Designing a minibinder for a Pseudomonas NTF2 fold immunity protein

The target is the NTF2 fold immunity protein domain-containing protein from Pseudomonas.

Target sequence: MDVVRFLEGFLKRMLAWEVEYHKRRRSNEYKTSAEERLKADIETKAKLAVIFEECLSRKANEAIARSRLDLLNTGRPPEFAQAVIVGSQKESGGIFFIETFNAKSLVSYRRYSVVVECGQLKINALYGRASEGAKWSSRESI

Starting binder sequence: GKKIISLEEFQKEMAEYVEKESKKKGVSKKNRDKAKDRVAELAKDFALRNLDQLPLDYSEAEKKVRNFIETYVEIFKN

The predicted pose of the binder on its target:
């Protein structure tokens, strides 16, 4: 199973989620209608939960997903406009590591750990750093 | 602990917190400014989602911002 293709798919889904909700939350309908706010937030949280259920391991869902689900925060520019760094994939002990870059995000360099869980690729952890050569952070929230 | 203030006051307070904590750890001005912008967006998103509550209580949003900054500063202190 192609770990890079898996991660790219996750990032595309997250980007679409991020851009769509950011726009909706700033719409006139959202600002003027309590019903639209409730509907938008319920629908948006449900979409995010599906992405996390399909793409994050059980451990990651417990450890790194809650803040995003609770806040439904979005970046401008988008945080999830991340590109996989070609050749960054490594494997150690059944765990895959892949790095991404987004010059415009708050944390420009990220590393995803990916595992196989119940026969499916899942993101298990996320790390960040400010520059090439810097130490990777302790575990990040997604 | 309730924090019942305006969005503008909350954004100012959080920006001051971000600046102080990140500068203390040697985070560059560029990255401190990026962090303040992201926190301002988080605060705005929270306010927009809670327009039905008046006056707004930012206590939970403040906890989330503080946790975010502690993590962010750790990434950039090296």
């Amino acid at each position: 199973m192609d770990v890079v293709r898996f991660l790219e798919g996750f990032l595309k889904r997250m980007l679409a989620w991020e851009v769509e909700y950011h726009k909706r939350r700033r719409s006139n309908e959202y600002k003027t209608s309590a019903e639209e706010r409730l509907k938008a937030d319920i629908e948006t949280k449900a979409k995010l939960a599906v992405i996390f259920e399909e793409c994050l391991s059980r451990k990651a869902n417990e450890a790194i997903a809650r803040s995003r689900l609770d806040l439904l925060n979005t970046g401008r520019p988008p945080e999830f406009a991340q590109a996989v760094i070609v050749g960054s994939q490594k494997e150690s002990g059944g765990i895959f590591f892949i790095e991404t870059f987004n010059a415009k995000s708050l944390v420009s360099y990220r590393r995803y750990s990916v595992v196989v869980e119940c026969g499916q690729l899942k993101i298990n952890a996320l790390y960040g750093r400010a520059s090439e050569g810097a130490k990777w952070s302790s575990r990040e929230s997604i | 602990g309730k924090k019942i203030i305006s969005l503008e006051e909350f954004q100012k307070e959080m920006a001051e917190y971000v600046e102080k904590e990140s500068k203390k750890k040697g985070v560059s001005k560029k990255n401190r400014d990026k962090a303040k912008d992201r926190v301002a967006e988080l605060a705005k998103d929270f306010a927009l989602r809670n327009l039905d509550q008046l006056p707004l209580d930012y206590s939970e949003a403040e906890k989330k911002v503080r946790n975010f900054i502690e993590t962010y500063v750790e990434i950039f202190k090296n």

Every structure and binding outcome here is a computed prediction, not a measurement.

1. In what direction, if any, would glutamate in place of the binder's Lys44 move predicted binding to the target? Upward. The starting design has no reliable modelled placement on the target, whereas this variant docks with Glu44, on helix 2, forming a salt bridge to target Arg26. An acid probably suits this spot because it attracts an arginine that lysine would repel. The variant becomes the best design so far.

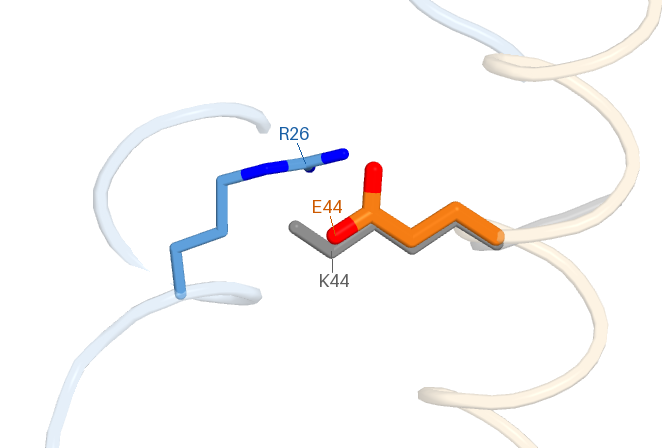
Glutamate in place of binder Lys44 near target Arg26, with the old side chain gray, the new one orange and the target residue blue. These views use one predicted model apiece and draw its polar contacts as dashes; only those that persist from model to model count as bonds in the text.

2. Consider tryptophan in place of the binder's Glu41. Does it raise, lower, or preserve predicted binding? Lowers it. Glu41, on helix 2, rests against target Arg76, and with tryptophan there the binder no longer settles into a dependable pose. The large ring may fit poorly, or the negative charge may be missed beside the arginine. Glu41 stays.

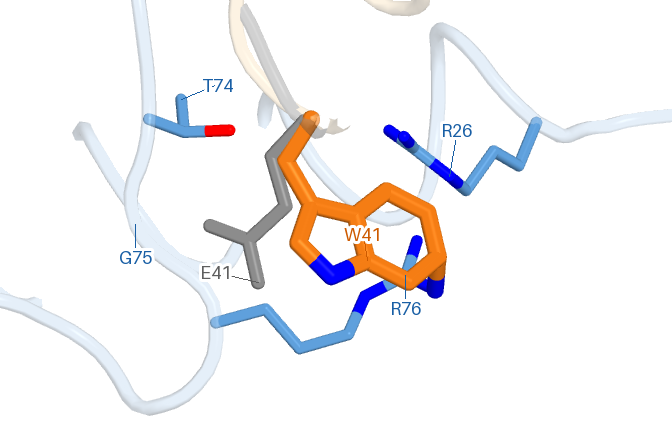
Tryptophan in place of binder Glu41, with target Arg26, Thr74, Gly75 and Arg76.

3. Does isoleucine in place of the binder's Arg49 weaken or strengthen modelled binding? Weakens it. From helix 2, Arg49 forms a salt bridge with target Asp41, hydrogen bonds to the target backbone at Asp70 and Leu71, and lies against target Leu72. Isoleucine only presses on Asp41, and binder Leu48 and Leu51 lose their packing with target Lys31. The site seems to need arginine's reach and polar tip, so Arg49 remains.

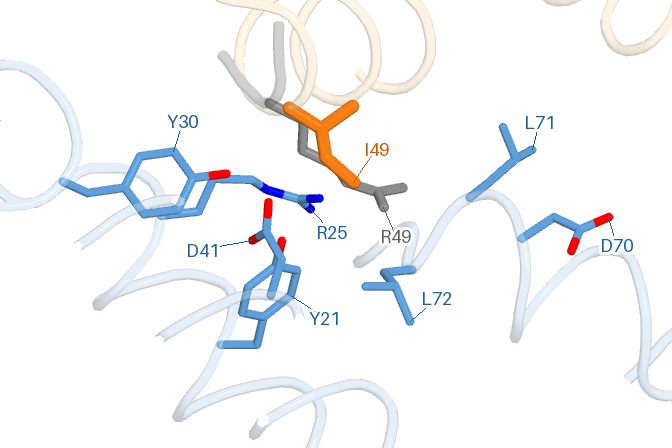
Isoleucine in place of binder Arg49, with target residues including Asp41, Asp70, Leu71 and Leu72.

4. Which way, if at all, would threonine in place of the binder's Asp45 move predicted binding? It stays about where it is. Asp45, on helix 2, forms salt bridges with target Arg25 and Arg26. Threonine gives these up but keeps the packing against Arg25 and hydrogen bonds to it. Meanwhile binder Glu41 trades its packing with target Arg76 for a salt bridge to Arg26, which may help compensate. The swap is not carried forward.

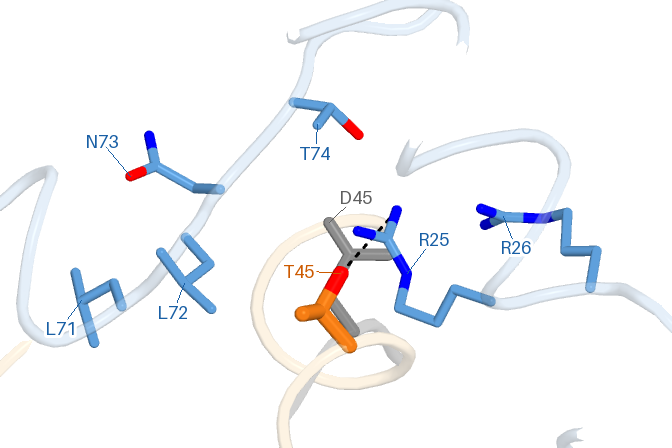
Threonine in place of binder Asp45, with target Arg25, Arg26 and Leu71 through Thr74.

5. Consider leucine in place of the binder's Asp45. Does it raise, lower, or preserve computed binding? Lowers it. Leucine nestles against target Tyr21, Arg25 and Asn73, but the salt bridges to Arg25 and Arg26 disappear. Elsewhere on the binder, Lys34 gains hydrogen bonds while Leu48, Arg49 and Ile75 shed contacts. Taken with threonine, this suggests that the target arginines prefer a polar partner here, charged or not. Asp45 is retained.

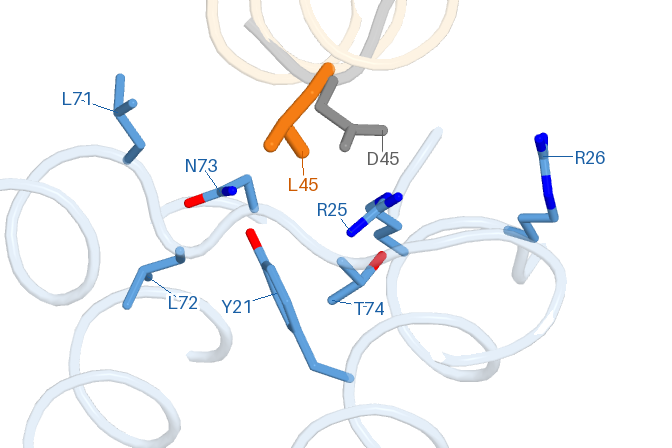
Leucine in place of binder Asp45, with target residues including Tyr21, Arg25, Arg26 and Asn73.

6. Is alanine in place of the binder's Glu44 expected to weaken or strengthen binding? Weaken it. The salt bridge to target Arg26 goes, and the binder's placement becomes uncertain. Since neither lysine nor alanine gives a reliable pose, removing the positive charge is apparently not enough, and the acid itself seems to matter. Glu44 stays.

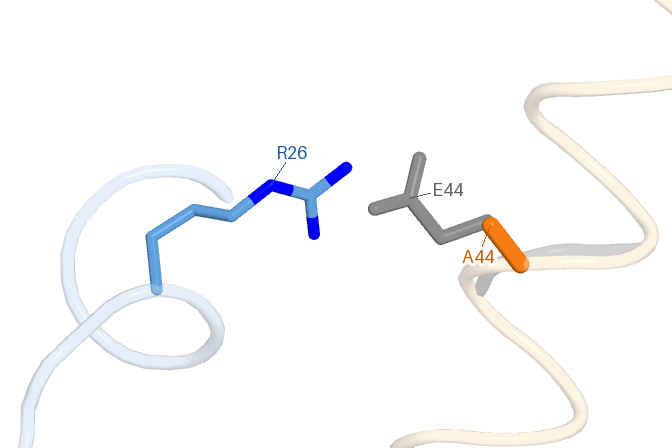
Alanine in place of binder Glu44, with target Arg26.

7. In what direction, if any, would alanine in place of the binder's Arg32 move predicted binding? Sharply upward. Neither side chain makes lasting contact with the target from this helix 2 position. Elsewhere, binder Lys64 gains packing with target Asp70, and binder Leu48 loses it with target Lys31. These shifts do not explain so large a gain, though shedding positive charge might help against an arginine-rich surface. Ala32 joins Glu44 in the best design so far.

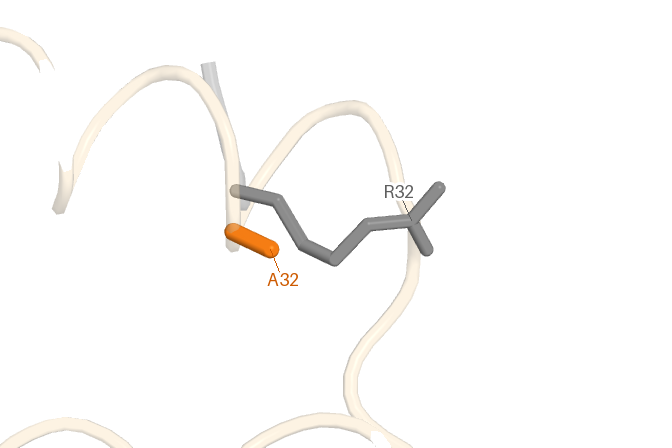
Alanine in place of binder Arg32, with no target residue near enough to be drawn.

8. Consider valine in place of the binder's Lys34. Does it raise, lower, or preserve modelled binding? Lowers it. Both side chains merely graze target Leu106, so the contacts leave the drop unexplained. Valine branches close to the backbone and is generally less comfortable in a helix than lysine, which could unsettle helix 2. Lys34 is kept.

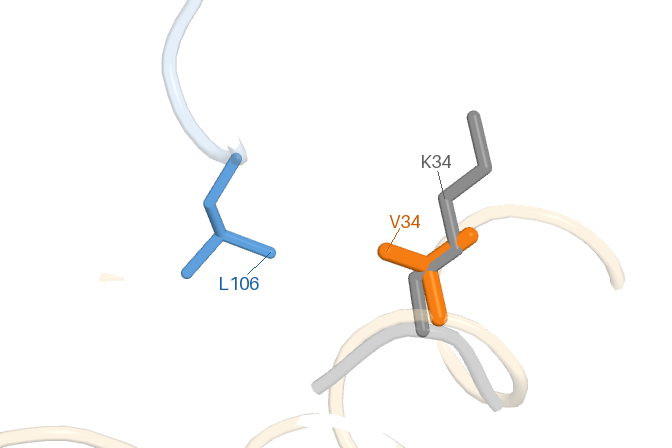
Valine in place of binder Lys34, with target Leu106.

9. Does leucine in place of the binder's Ala35 weaken or strengthen predicted binding? Strengthens it. Alanine hardly reaches from helix 2 to Leu106 in a target loop, while leucine packs against it. Neighboring binder Lys34 now also meets Leu106 and hydrogen bonds to the target backbone at Ser105 and Leu106. This closer fit appears to outweigh contacts that binder Arg49 and Lys64 lose around target Asp70 and Leu72. Leu35 is added to the best design so far.

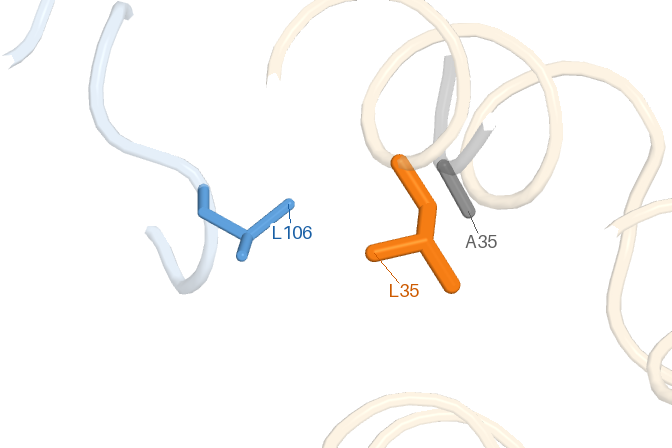
Leucine in place of binder Ala35, with target Leu106.

10. Which way, if at all, would aspartate in place of the binder's Phe68 move computed binding? Steeply downward. Phe68, on helix 3, lays its ring against target Leu106, whereas aspartate holds no consistent contact. Binder Lys34 also loses its grip on target Ser105 and Leu106, and new contacts from binder Arg49 and Ile75 do not make up the difference. A short, charged side chain probably cannot provide the hydrophobic cover that Leu106 favors. Phe68 remains.

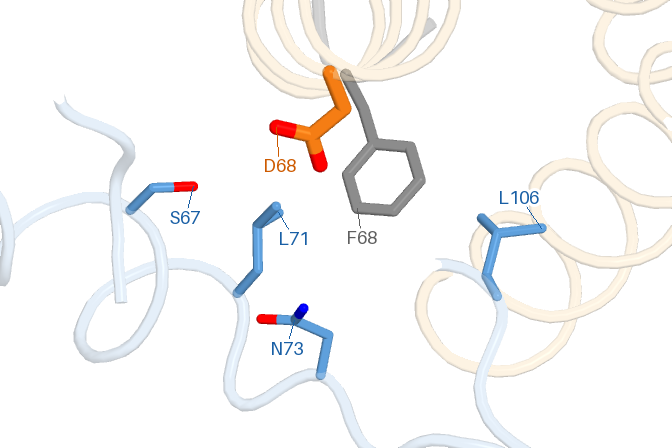
Aspartate in place of binder Phe68, with target Ser67, Leu71, Asn73 and Leu106.

11. Consider tryptophan in place of the binder's Leu35. Does it raise, lower, or preserve predicted binding? Lowers it greatly. Tryptophan still contacts target Leu106, but binder Arg38 loses its packing with target Glu79 and comes near the like-charged target Arg68. Binder Lys34 and Tyr72 lose hydrogen bonds to the target's Leu106 backbone and Glu140, respectively, although binder Arg49 and Ile75 gain contacts. Alanine seems too small for this position, and tryptophan bulky enough to disturb its neighbors. Leu35 stays.

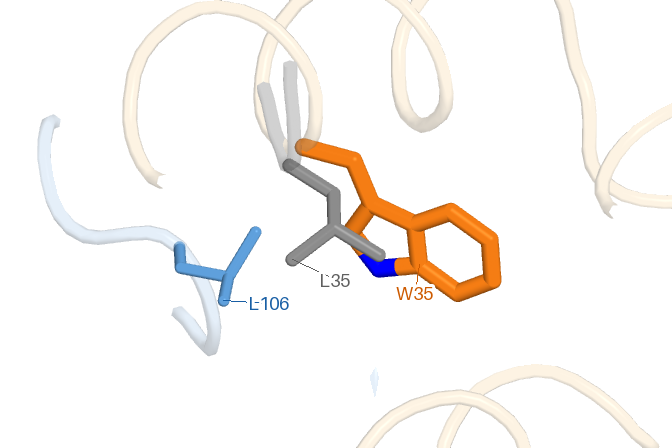
Tryptophan in place of binder Leu35, with target Leu106.

12. Does serine in place of the binder's Leu48 weaken or strengthen modelled binding? Weakens it. In the best design so far, this helix 2 leucine lies against target Arg25, Arg26 and Lys31, whose long side chains offer nonpolar surface despite their charged tips. Serine only brushes target Arg25, Tyr30 and Arg37. Binder Glu44 and Asp45 lose their salt bridges to Arg26, and binder Arg49 gains packing with target Asp41 but approaches the positive Arg25. Leucine's bulk may steady this region, and it is retained.

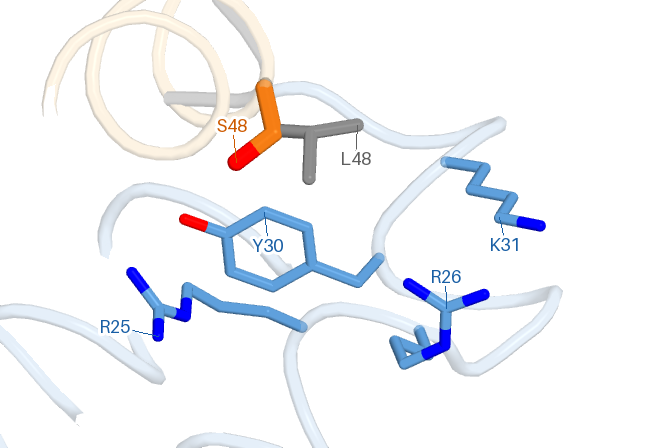
Serine in place of binder Leu48, with target Arg25, Arg26, Tyr30 and Lys31.

13. In what direction, if any, would isoleucine in place of the binder's Asn31 move predicted binding? Downward. Either side chain makes only glancing contact from helix 2 with target Ala130, so the added hydrophobic surface finds little to cover. The cost may be indirect, as binder Lys34 loses its hydrogen bond to the backbone of target Leu106 and binder Tyr72 loses its packing with target Glu140. Asn31 is kept.

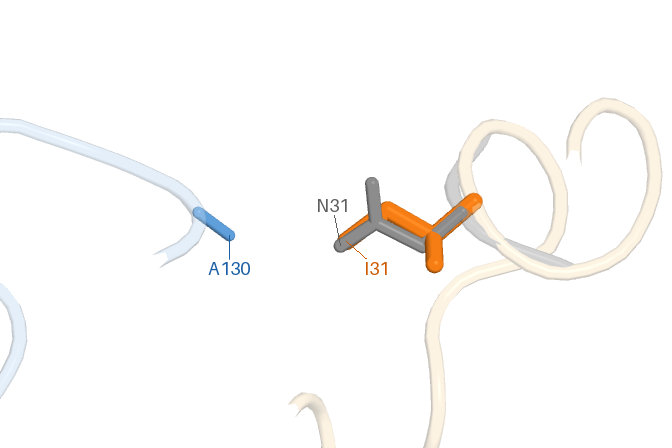
Isoleucine in place of binder Asn31, with target Ala130.

14. Consider alanine in place of the binder's Leu42. Does it raise, lower, or preserve computed binding? Lowers it. Leu42, on helix 2, makes a hydrophobic contact with target Leu71, while alanine just skims target Asn73. Binder Lys64 shifts from target Leu71 to Asp70, and binder Arg49 gains packing with target Leu72 but loses its salt bridge to target Asp41. The larger side chain probably helps seat this target loop, and Leu42 stays.

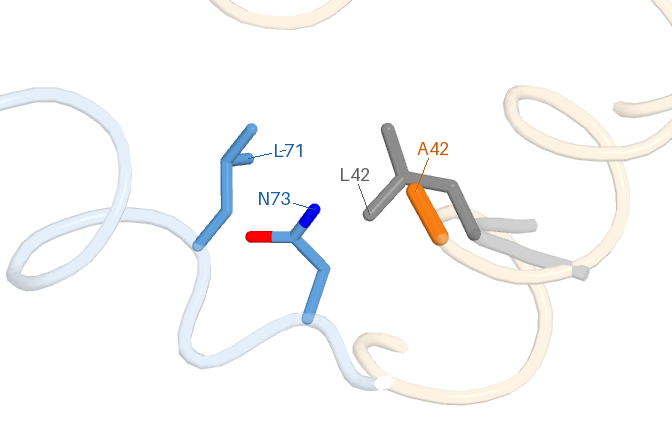
Alanine in place of binder Leu42, with target Leu71 and Asn73.

15. Is alanine in place of the binder's Leu48 expected to weaken or strengthen binding? Weaken it. Packing against target Arg25, Arg26 and Lys31 gives way to faint contact with target Tyr30 and Arg37, and binder Arg49 again nears the like-charged Arg25. The salt bridges lost with serine survive here, which points to missing bulk, more than serine's polarity, as the likely shared problem. Leu48 remains.

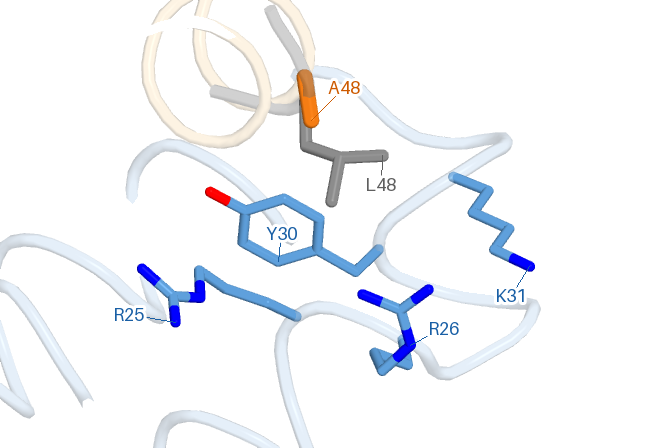
Alanine in place of binder Leu48, with target Arg25, Arg26, Tyr30 and Lys31.

16. Which way, if at all, would leucine in place of the binder's Ile75 move predicted binding? Neither way; it holds roughly steady. Ile75, on helix 3, sits against target Val107, Ser137, Arg139 and Glu140. Leucine keeps these contacts and adds target Gly128, so the site seems to accept either shape of medium-sized hydrophobic side chain. The swap is not carried forward.

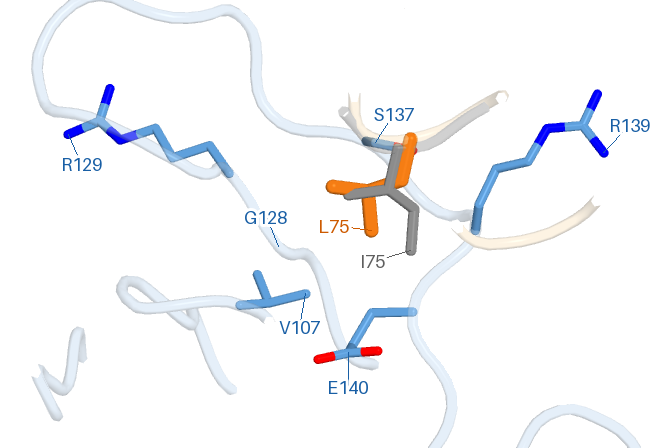
Leucine in place of binder Ile75, with target residues including Val107, Gly128, Ser137, Arg139 and Glu140.

The best design overall has glutamate in place of Lys44, alanine in place of Arg32 and leucine in place of Ala35, and it is predicted to bind far better than the start.

Final binder sequence: GKKIISLEEFQKEMAEYVEKESKKKGVSKKNADKLKDRVAELAEDFALRNLDQLPLDYSEAEKKVRNFIETYVEIFKN

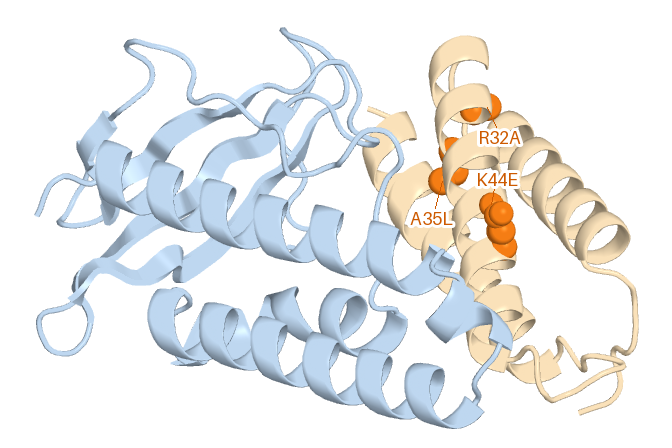
The whole final complex, with the target pale blue, the binder pale orange and the side chains that differ from the start as orange spheres.

What does this target want from a binder? The predictions favor acids on helix 2 facing the target's arginines. Binder Glu44 pairs with target Arg26 and Arg76, binder Glu41 contacts Arg76, and binder Asp45 pairs with target Arg25 and Arg26, though polar threonine serves about as well at position 45. Positive charge suits places where it has a partner, as binder Arg49 does in target Asp41. The final model also has salt bridges from binder Arg38 to target Glu79 and from binder Asp52 to target Arg37, though no variant tests those positions.

The predictions also favor well-fitted hydrophobic packing. Target Leu106 is covered by a medium-sized leucine at binder position 35 and an aromatic ring at 68, along with the untested binder Tyr72 and Phe76, while binder Lys34 hydrogen bonds to the same loop. Binder leucines at 42 and 48 meet target Leu71 and the stems of the target's basic side chains, respectively, and either isoleucine or leucine suits position 75. At the binder's margins, alanine is strongly preferred to arginine at 32, and asparagine is preferred to isoleucine at 31.

On the same predictions, the binder should avoid lysine or alanine at 44, tryptophan at 35 or 41, small side chains at 35, 42 or 48, aspartate at 68, and hydrophobic replacements like those tried at 34, 45 and 49.